The target is a galectin, a member of a family of sugar-binding proteins, from a sea star of the order Valvatida; the sequence used may be just one domain. The site combines its N-terminal segment with a patch of strands and loops.

Target sequence: MRLCCYRRSLPLPYLDTIPGGMRQGKNIVVKVTIKPNPTSFQINLQCGMCNNPRSDIAFHFNPRFNEQAISMNTLRDTKWDATDQRHGTNFPFHPNGAYEIMFQCEQHQFKVALNGSHLLDFKHRLPFQNISALAVDGDCVVTEINYQ

The starting design is a helical minibinder of 88 residues: DQVVSEETYEQMIKTFRERLSGLKGVSKIIKTAAFETLAVLYDQGASKEEMIERLRPQFKGQLSEKEVEALVNTFLQIVKEMAELLAQ

Predicted structure:
């Protein structure tokens, strides 16, 4: 008997519009299971779905297993900001682990919760009103995406 | 090796949460994340001891050692019960 949670997975790379766009008070919930030998994965809150020129990424959320840190940055005008924000204390993602990651849009920042507990904040570098798409890729399986 | 149906998997999660309702300090979200982690480990052939050792760091500060053991034991009992039902 096998339980295989992947039978309900979304194909990666995932890219789709955010229903109604981004606004203050909106939450995005992404449920992931981490692959056995992960290098990294990413969740992008993007200002469009274009590749040429690449759409701005307001919030790039990038857990890096080899660095044991979450790198966060913004892509604007096809260039990454020079300084990323890093969260390296007690890196929370483990191989094979299942996680609910919630992005909570506030007036001045995103709050990120992991399995219902606050993880980190990311101050807006671009207007959150410009965010229109969600992208997910990397060494994970996405089992659910919900908007609240 | 047959994969359980989506309906069966969801029922197993519901049963897991119901049997663990006595763990007042453990949220529904944590119970669900734990079940889904254990399901992945089970399909990979992890032992009970490996399940405990892998679940402990994921929920450090959120679950006591006794709570981790309860989650693993309950998961394994539900899996055993389902395997027995499918064998009939």
């Amino acid at each position: 008997m096998r339980l295989c949670c992947y039978r309900r997975s979304l194909p990666l790379p995932y890219l789709d519009t955010i229903p109604g766009g981004m606004r203050q008070g909106k939450n995005i919930v992404v449920k992931v299971t981490i692959k056995p030998n992960p290098t990294s994965f990413q969740i992008n809150l993007q200002c469009g779905m274009c590749n040429n020129p690449r759409s701005d990424i307001a919030f790039h959320f990038n857990p890096r297993f080899n660095e044991q840190a979450i790198s966060m940055n913004t892509l604007r005008d096809t260039k990454w900001d020079a300084t990323d924000q890093r969260h390296g204390t007690n890196f929370p993602f483990h191989p094979n682990g299942a996680y609910e990651i919630m992005f909570q849009c506030e007036q001045h920042q995103f709050k990120v919760a992991l399995n219902g507990s606050h993880l980190l904040d990311f101050k807006h570098r671009l207007p959150f009103q410009n965010i229109s798409a969600l992208a997910v890729d990397g060494d994970c399986v996405v089992t659910e995406i919900n908007y609240q | 090796d047959q994969v359980v149906s989506e309906e069966t998997y969801e029922q197993m999660i519901k049963t897991f949460r119901e049997r663990l309702s006595g763990l007042k300090g453990v949220s529904k979200i944590i119970k669900t994340a734990a079940f889904e982690t254990l399901a992945v480990l089970y399909d990979q052939g992890a032992s009970k001891e490996e399940m405990i050792e892998r679940l402990r760091p994921q929920f450090k500060g959120q679950l006591s050692e006794k709570e981790v053991e309860a989650l693993v034991n309950t998961f394994l009992q539900i899996v055993k019960e389902m395997a027995e039902l499918l064998a009939q």

All the structures and binding outcomes here are computational predictions, not measured results. Each mutant is made from the baseline, the best design so far, and compared with it.

What does E36P+Q58H do to the starting design? The mutant is expected to be a much weaker binder. In the baseline, the binder's E36 only grazes the target's A98, while its Q58 hydrogen-bonds to the backbone of A98 and rests against the neighboring Y99. The mutant cannot be placed reliably on the target. Proline may distort helix 2, and histidine may miss the hydrogen bond, but their effects cannot be separated.

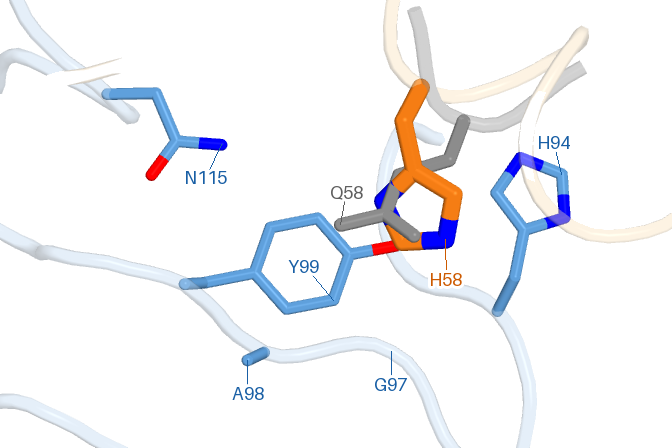
Q58H laid onto the baseline's pose, with the old side chain in gray, the new one in orange and target residues, including A98 and Y99, in blue. In every panel, a dashed line is a polar contact in that particular model; a bond that most other predictions lack is treated as absent in the text.

How does D43K+Q62A compare? A much weaker binder is expected, with no dependable pose. The binder's D43, on helix 2, lies against the target's R2 and L3 and hydrogen-bonds to the backbone of L3 and C4; its Q62, in a loop, bonds to the target's S117. Lysine reverses the charge and cannot accept hydrogen bonds, while alanine has no polar side chain, so either could contribute.

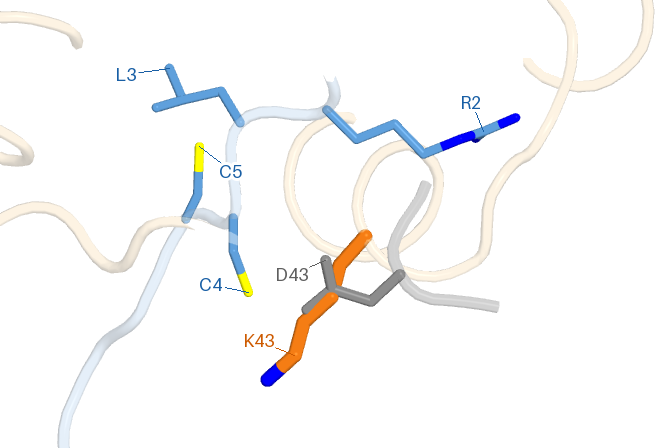
D43K beside the target's R2, L3, C4 and C5.

What about A33R alone? It is expected to make a much weaker binder. A33, on the binder's helix 2, just brushes the target's A98 and N115, and with arginine the complex has no convincing arrangement. The long, charged side chain probably does not fit this space.

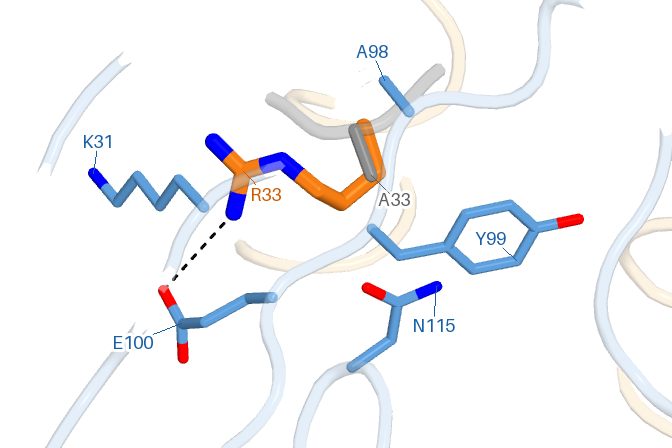
A33R with the target's K31, A98, Y99, E100 and N115.

What follows from D43W? This mutant is expected to be a weaker binder. Tryptophan touches the target's C4 but lacks aspartate's hydrogen bonds to the backbone. The pose shifts: the binder's V4 pairs its backbone with the target's C4 instead of R2, and the binder's Y9 leaves the target's L3. New contacts, including a salt bridge from the binder's D1 to the target's R2, apparently do not compensate. This suggests that aspartate holds the target's N-terminal segment in register.

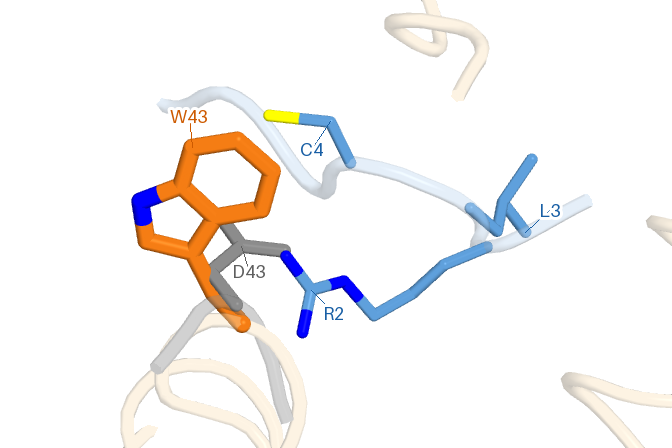
D43W next to the target's R2, L3 and C4.

How does I29K+R54Y fare? The expectation is a much weaker binder, whose placement is uncertain. The binder's I29, on helix 2, sits against the target's E100 and N115, whereas its R54, on helix 3, scarcely reaches the target's N96. Lysine might seem a good partner for glutamate, but it gives up isoleucine's branched packing surface. That is a plausible cost, though the tyrosine may also matter.

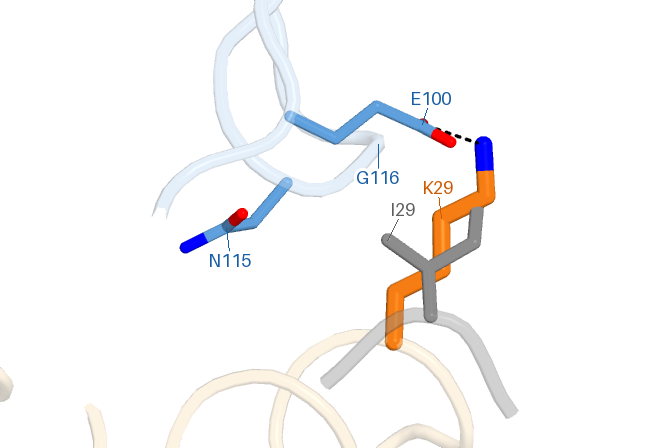
I29K near the target's E100, N115 and G116.

What happens with A33V? The mutant is expected to be a much stronger binder and becomes the baseline. Where alanine made only glancing contact, valine nestles against the target's A98, Y99 and N115. The binder's E36 also gains a salt bridge to the target's K31, while its Q62 loses the bond to the target's S117. Taken with A33R, this suggests a small hollow that suits a compact, nonpolar side chain.

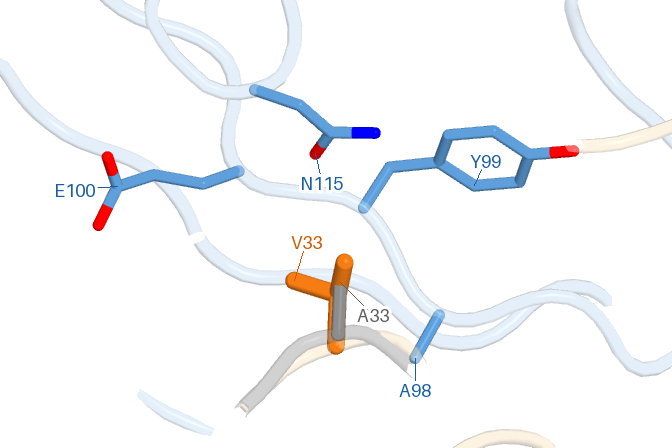
A33V among the target's A98, Y99, E100 and N115.

Where does V33A+V40I stand against this baseline? It is expected to be a weaker binder. Isoleucine, on helix 2, keeps valine's contact with the target's N96 and also reaches the target's T33, but alanine at binder position 33 surrenders the close packing just gained. That loss probably outweighs anything the isoleucine adds.

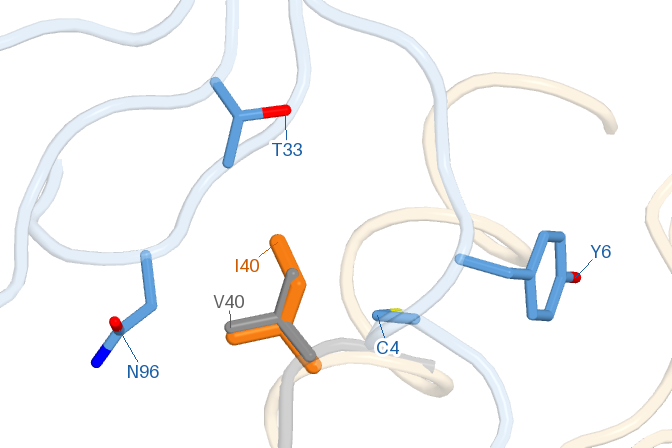
V40I with the target's C4, Y6, T33 and N96.

What is the effect of D43L? A weaker binder is expected. Leucine touches the target's C4, and its backbone bonds to the target's R2, but its side chain cannot reproduce aspartate's hydrogen bonds. As with tryptophan, the binder's V4 switches from the target's R2 to C4, and the binder's Y9 loses the target's L3. The same slip with a smaller residue points to missing polar bonds more than to bulk.

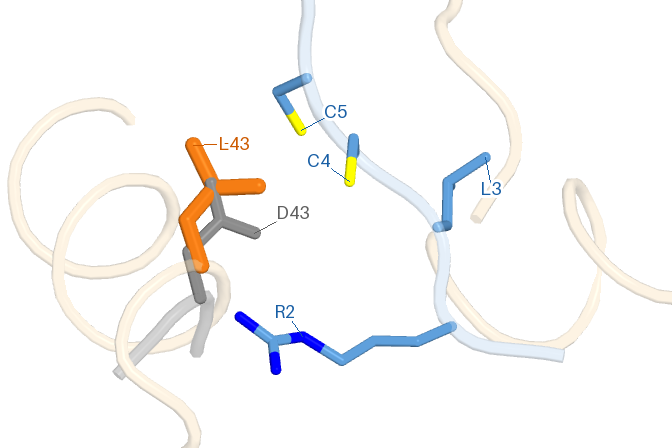
D43L alongside the target's R2, L3, C4 and C5.

What comes of R54W+A83P? The pair is expected to give a much weaker binder. Both original residues have only marginal contacts, R54 with the target's N96 and A83 with its M1. Tryptophan now leans on the target's P95, while proline has no lasting contact and the binder's L85 meets the target's M1. These contacts hardly explain so large a drop; proline may disrupt helix 4, though it is not tested alone.

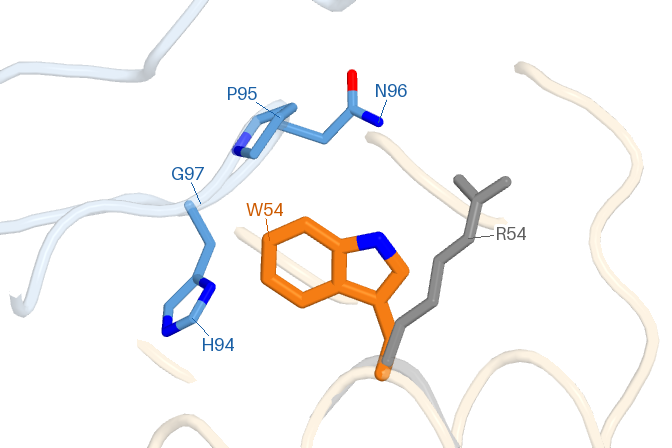
R54W by the target's H94, P95, N96 and G97.

How does the design respond to V40R? It is expected to become a much weaker binder. Arginine trades valine's contact with the target's N96 for the target's C4 and T33. Elsewhere, the binder's E36 loses its salt bridge, its I29 leaves the target's E100, and its Y9 leaves the target's R8. A long, positive side chain here seems to unsettle much of the interface.

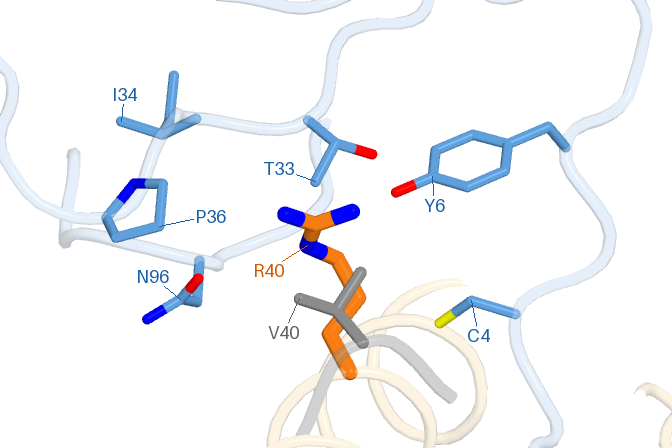
V40R amid target residues including C4, T33, P36 and N96.

And E6W+Q58H? This mutant is expected to be a much weaker binder. Tryptophan on helix 1 lies against the target's R8, as glutamate did, although the binder's Y9 loses its contact there. Histidine still touches the target's Y99 but lacks glutamine's bond to the backbone of A98. Both mutants containing Q58H fare badly, which suggests that this bond matters, but neither isolates it.

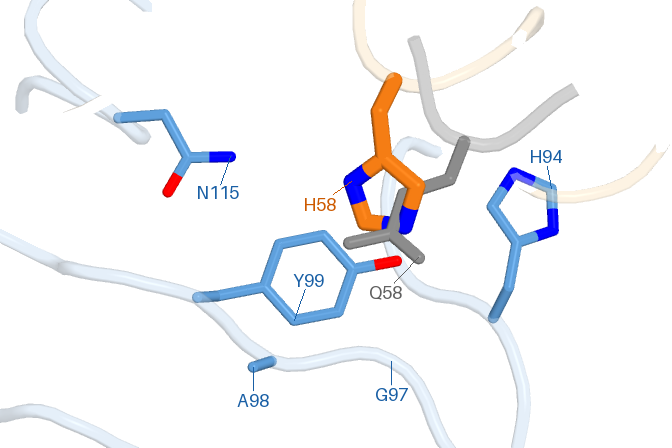
Q58H with the target's H94, G97, A98, Y99 and N115.

What does shortening two acidic side chains with E6D+E10D do? The result is expected to be a stronger binder, and both replacements join the baseline. Beforehand, the binder's E6 rests on the target's R8, and its E10 only skims that residue. Now D6 touches the target's R7 and R8 and forms a salt bridge with R7, while D10 forms one with R8. The binder's Y9 loses its contact with that arginine. The shorter side chains may position their charges better, though the credit belongs to the pair.

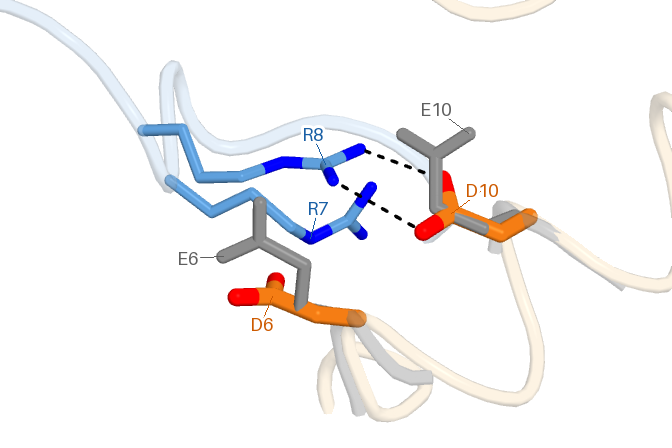
E6D+E10D facing the target's R7 and R8.

How does Y42R+D43I turn out? It is expected to be a weaker binder. Arginine exchanges tyrosine's packing against the target's L3 for a hydrogen bond to that residue's backbone. Isoleucine loses aspartate's bonds, instead touching the target's Y6 and bonding through its own backbone to the target's R2. The pose moves, and the binder's V4 again lets go of the target's M1 and R2. This fits an anchoring role for D43, although losing the aromatic ring may also hurt.

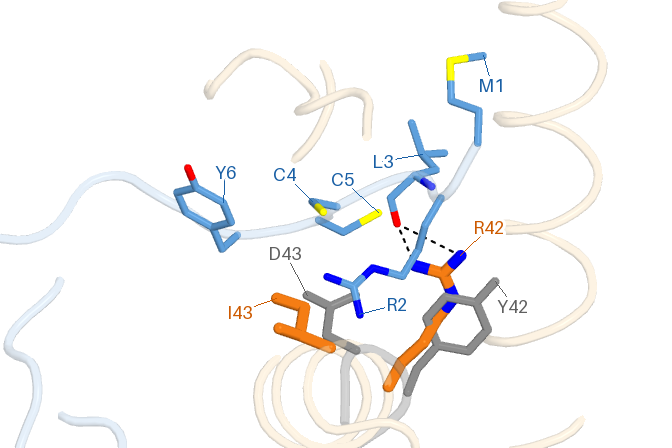
Y42R+D43I along the target's segment from M1 to Y6.

What would I29A+D43N do? A much weaker binder is expected, and no trustworthy pose emerges. Alanine removes most of the side chain that met the target's E100 and N115. Asparagine keeps aspartate's shape but not its charge, and may hold the backbone of the target's L3 and C4 less well. Either replacement, or both, could be responsible.

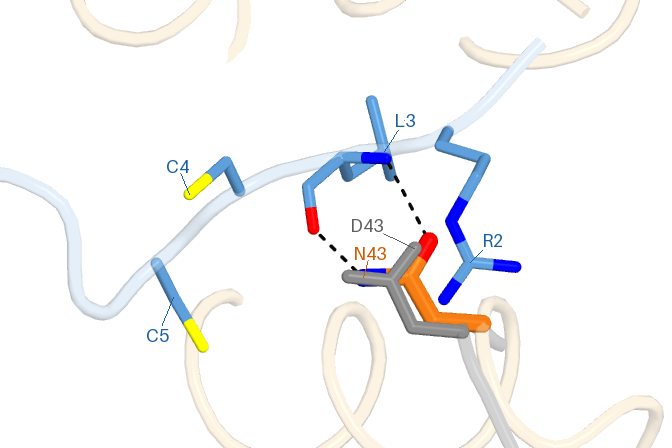
D43N near the target's R2, L3, C4 and C5.

What about I29V by itself? The mutant is expected to bind about as well as the baseline, which keeps isoleucine. Valine preserves the contacts with the target's E100 and N115, so a branched, nonpolar side chain seems sufficient even when one carbon smaller.

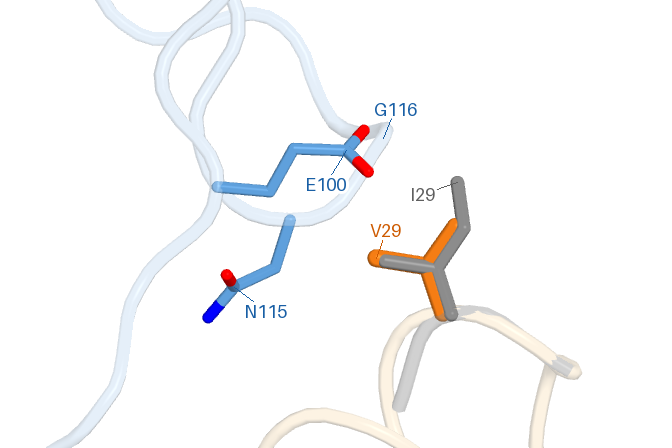
I29V beside the target's E100, N115 and G116.

How does R54T+M82E compare with the baseline? It is expected to be a stronger binder, and both replacements are carried forward. Threonine gives up arginine's faint contact with the target's N96, and glutamate on helix 4 lies against the target's M1, as methionine did. The contacts do not explain the gain. One possibility is that a more negative binder suits the target's arginine-rich N-terminal segment.

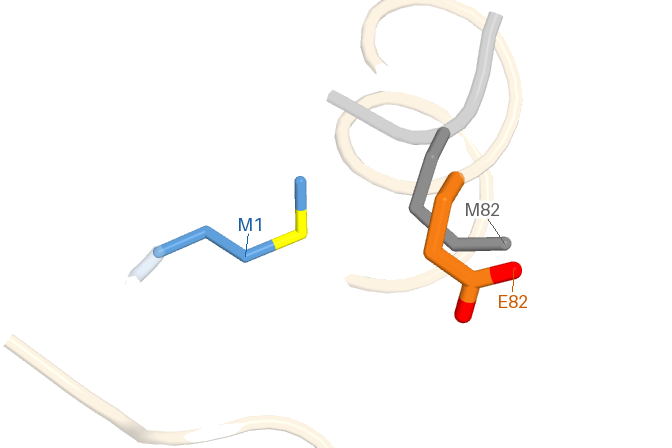
M82E next to the target's M1.

What results from Y9K+L41E? The mutant is expected to be a much weaker binder. The binder's Y9 rests against the target's L3, whereas lysine only grazes L3, C4 and C5. Glutamate turns leucine's packing against the target's N96 into a hydrogen bond. The binder's V79 gains contact with the target's M1, but its V3 leaves the target's C5 and its E36 loses the salt bridge. Charged groups seem poor substitutes for packing at one or both positions.

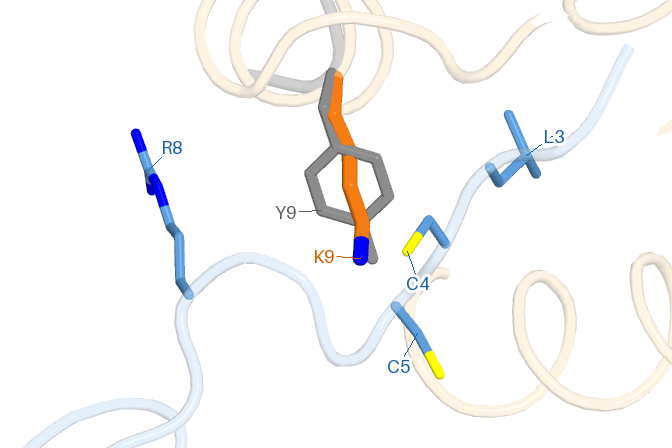
Y9K with the target's L3, C4, C5 and R8.

The best design carries E6D+E10D+A33V+R54T+M82E and is expected to be a much stronger binder than the start, with a confidently predicted interface.

Its sequence is: DQVVSDETYDQMIKTFRERLSGLKGVSKIIKTVAFETLAVLYDQGASKEEMIETLRPQFKGQLSEKEVEALVNTFLQIVKEEAELLAQ

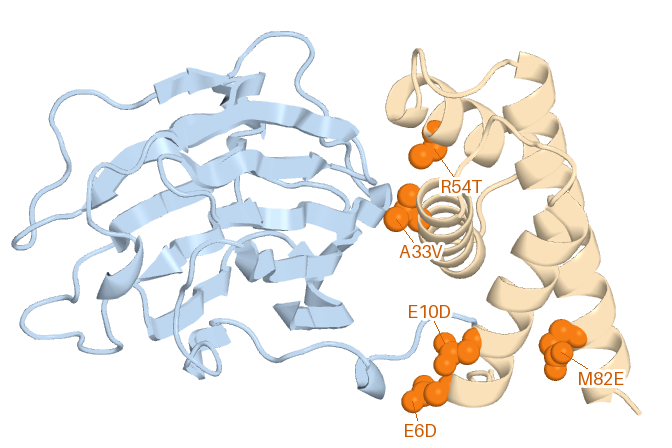
The whole final complex, with the target in pale blue, the binder in pale orange and the side chains that differ from the start as orange spheres.

The predictions favor a binder that holds the target's N-terminal segment in register. The binder's Q2 and V4 pair with the backbone of the target's R2, its Y9, M12, A39, Y42 and F75 surround the target's L3 with nonpolar surface, and helix 4 covers the target's M1. Aspartate is preferred at binder position 43, where it bonds to the backbone of the target's L3 and C4. Aspartates at binder positions 6 and 10 are favored together near the target's R8, although the salt bridge to R7 is absent from the final model. The binder's T54 and E82 are likewise supported only as a pair.

On the target's strands and loops, the predictions favor compact, branched, nonpolar side chains from helix 2: valine at 33, which is the clearest single gain, isoleucine or valine at 29, and valine at 40. Around them, the binder's T37 and Q58 bond to the backbone of the target's A98, its Q44 bonds to the target's N96, and its E36 pairs with the target's K31. The predictions argue against arginine at binder positions 33 and 40 and against hydrophobic replacements at 43. Less certainly, since these come only in combinations, they also disfavor proline within the helices, histidine at 58, lysine or alanine at 29, and charged side chains at 9 and 41.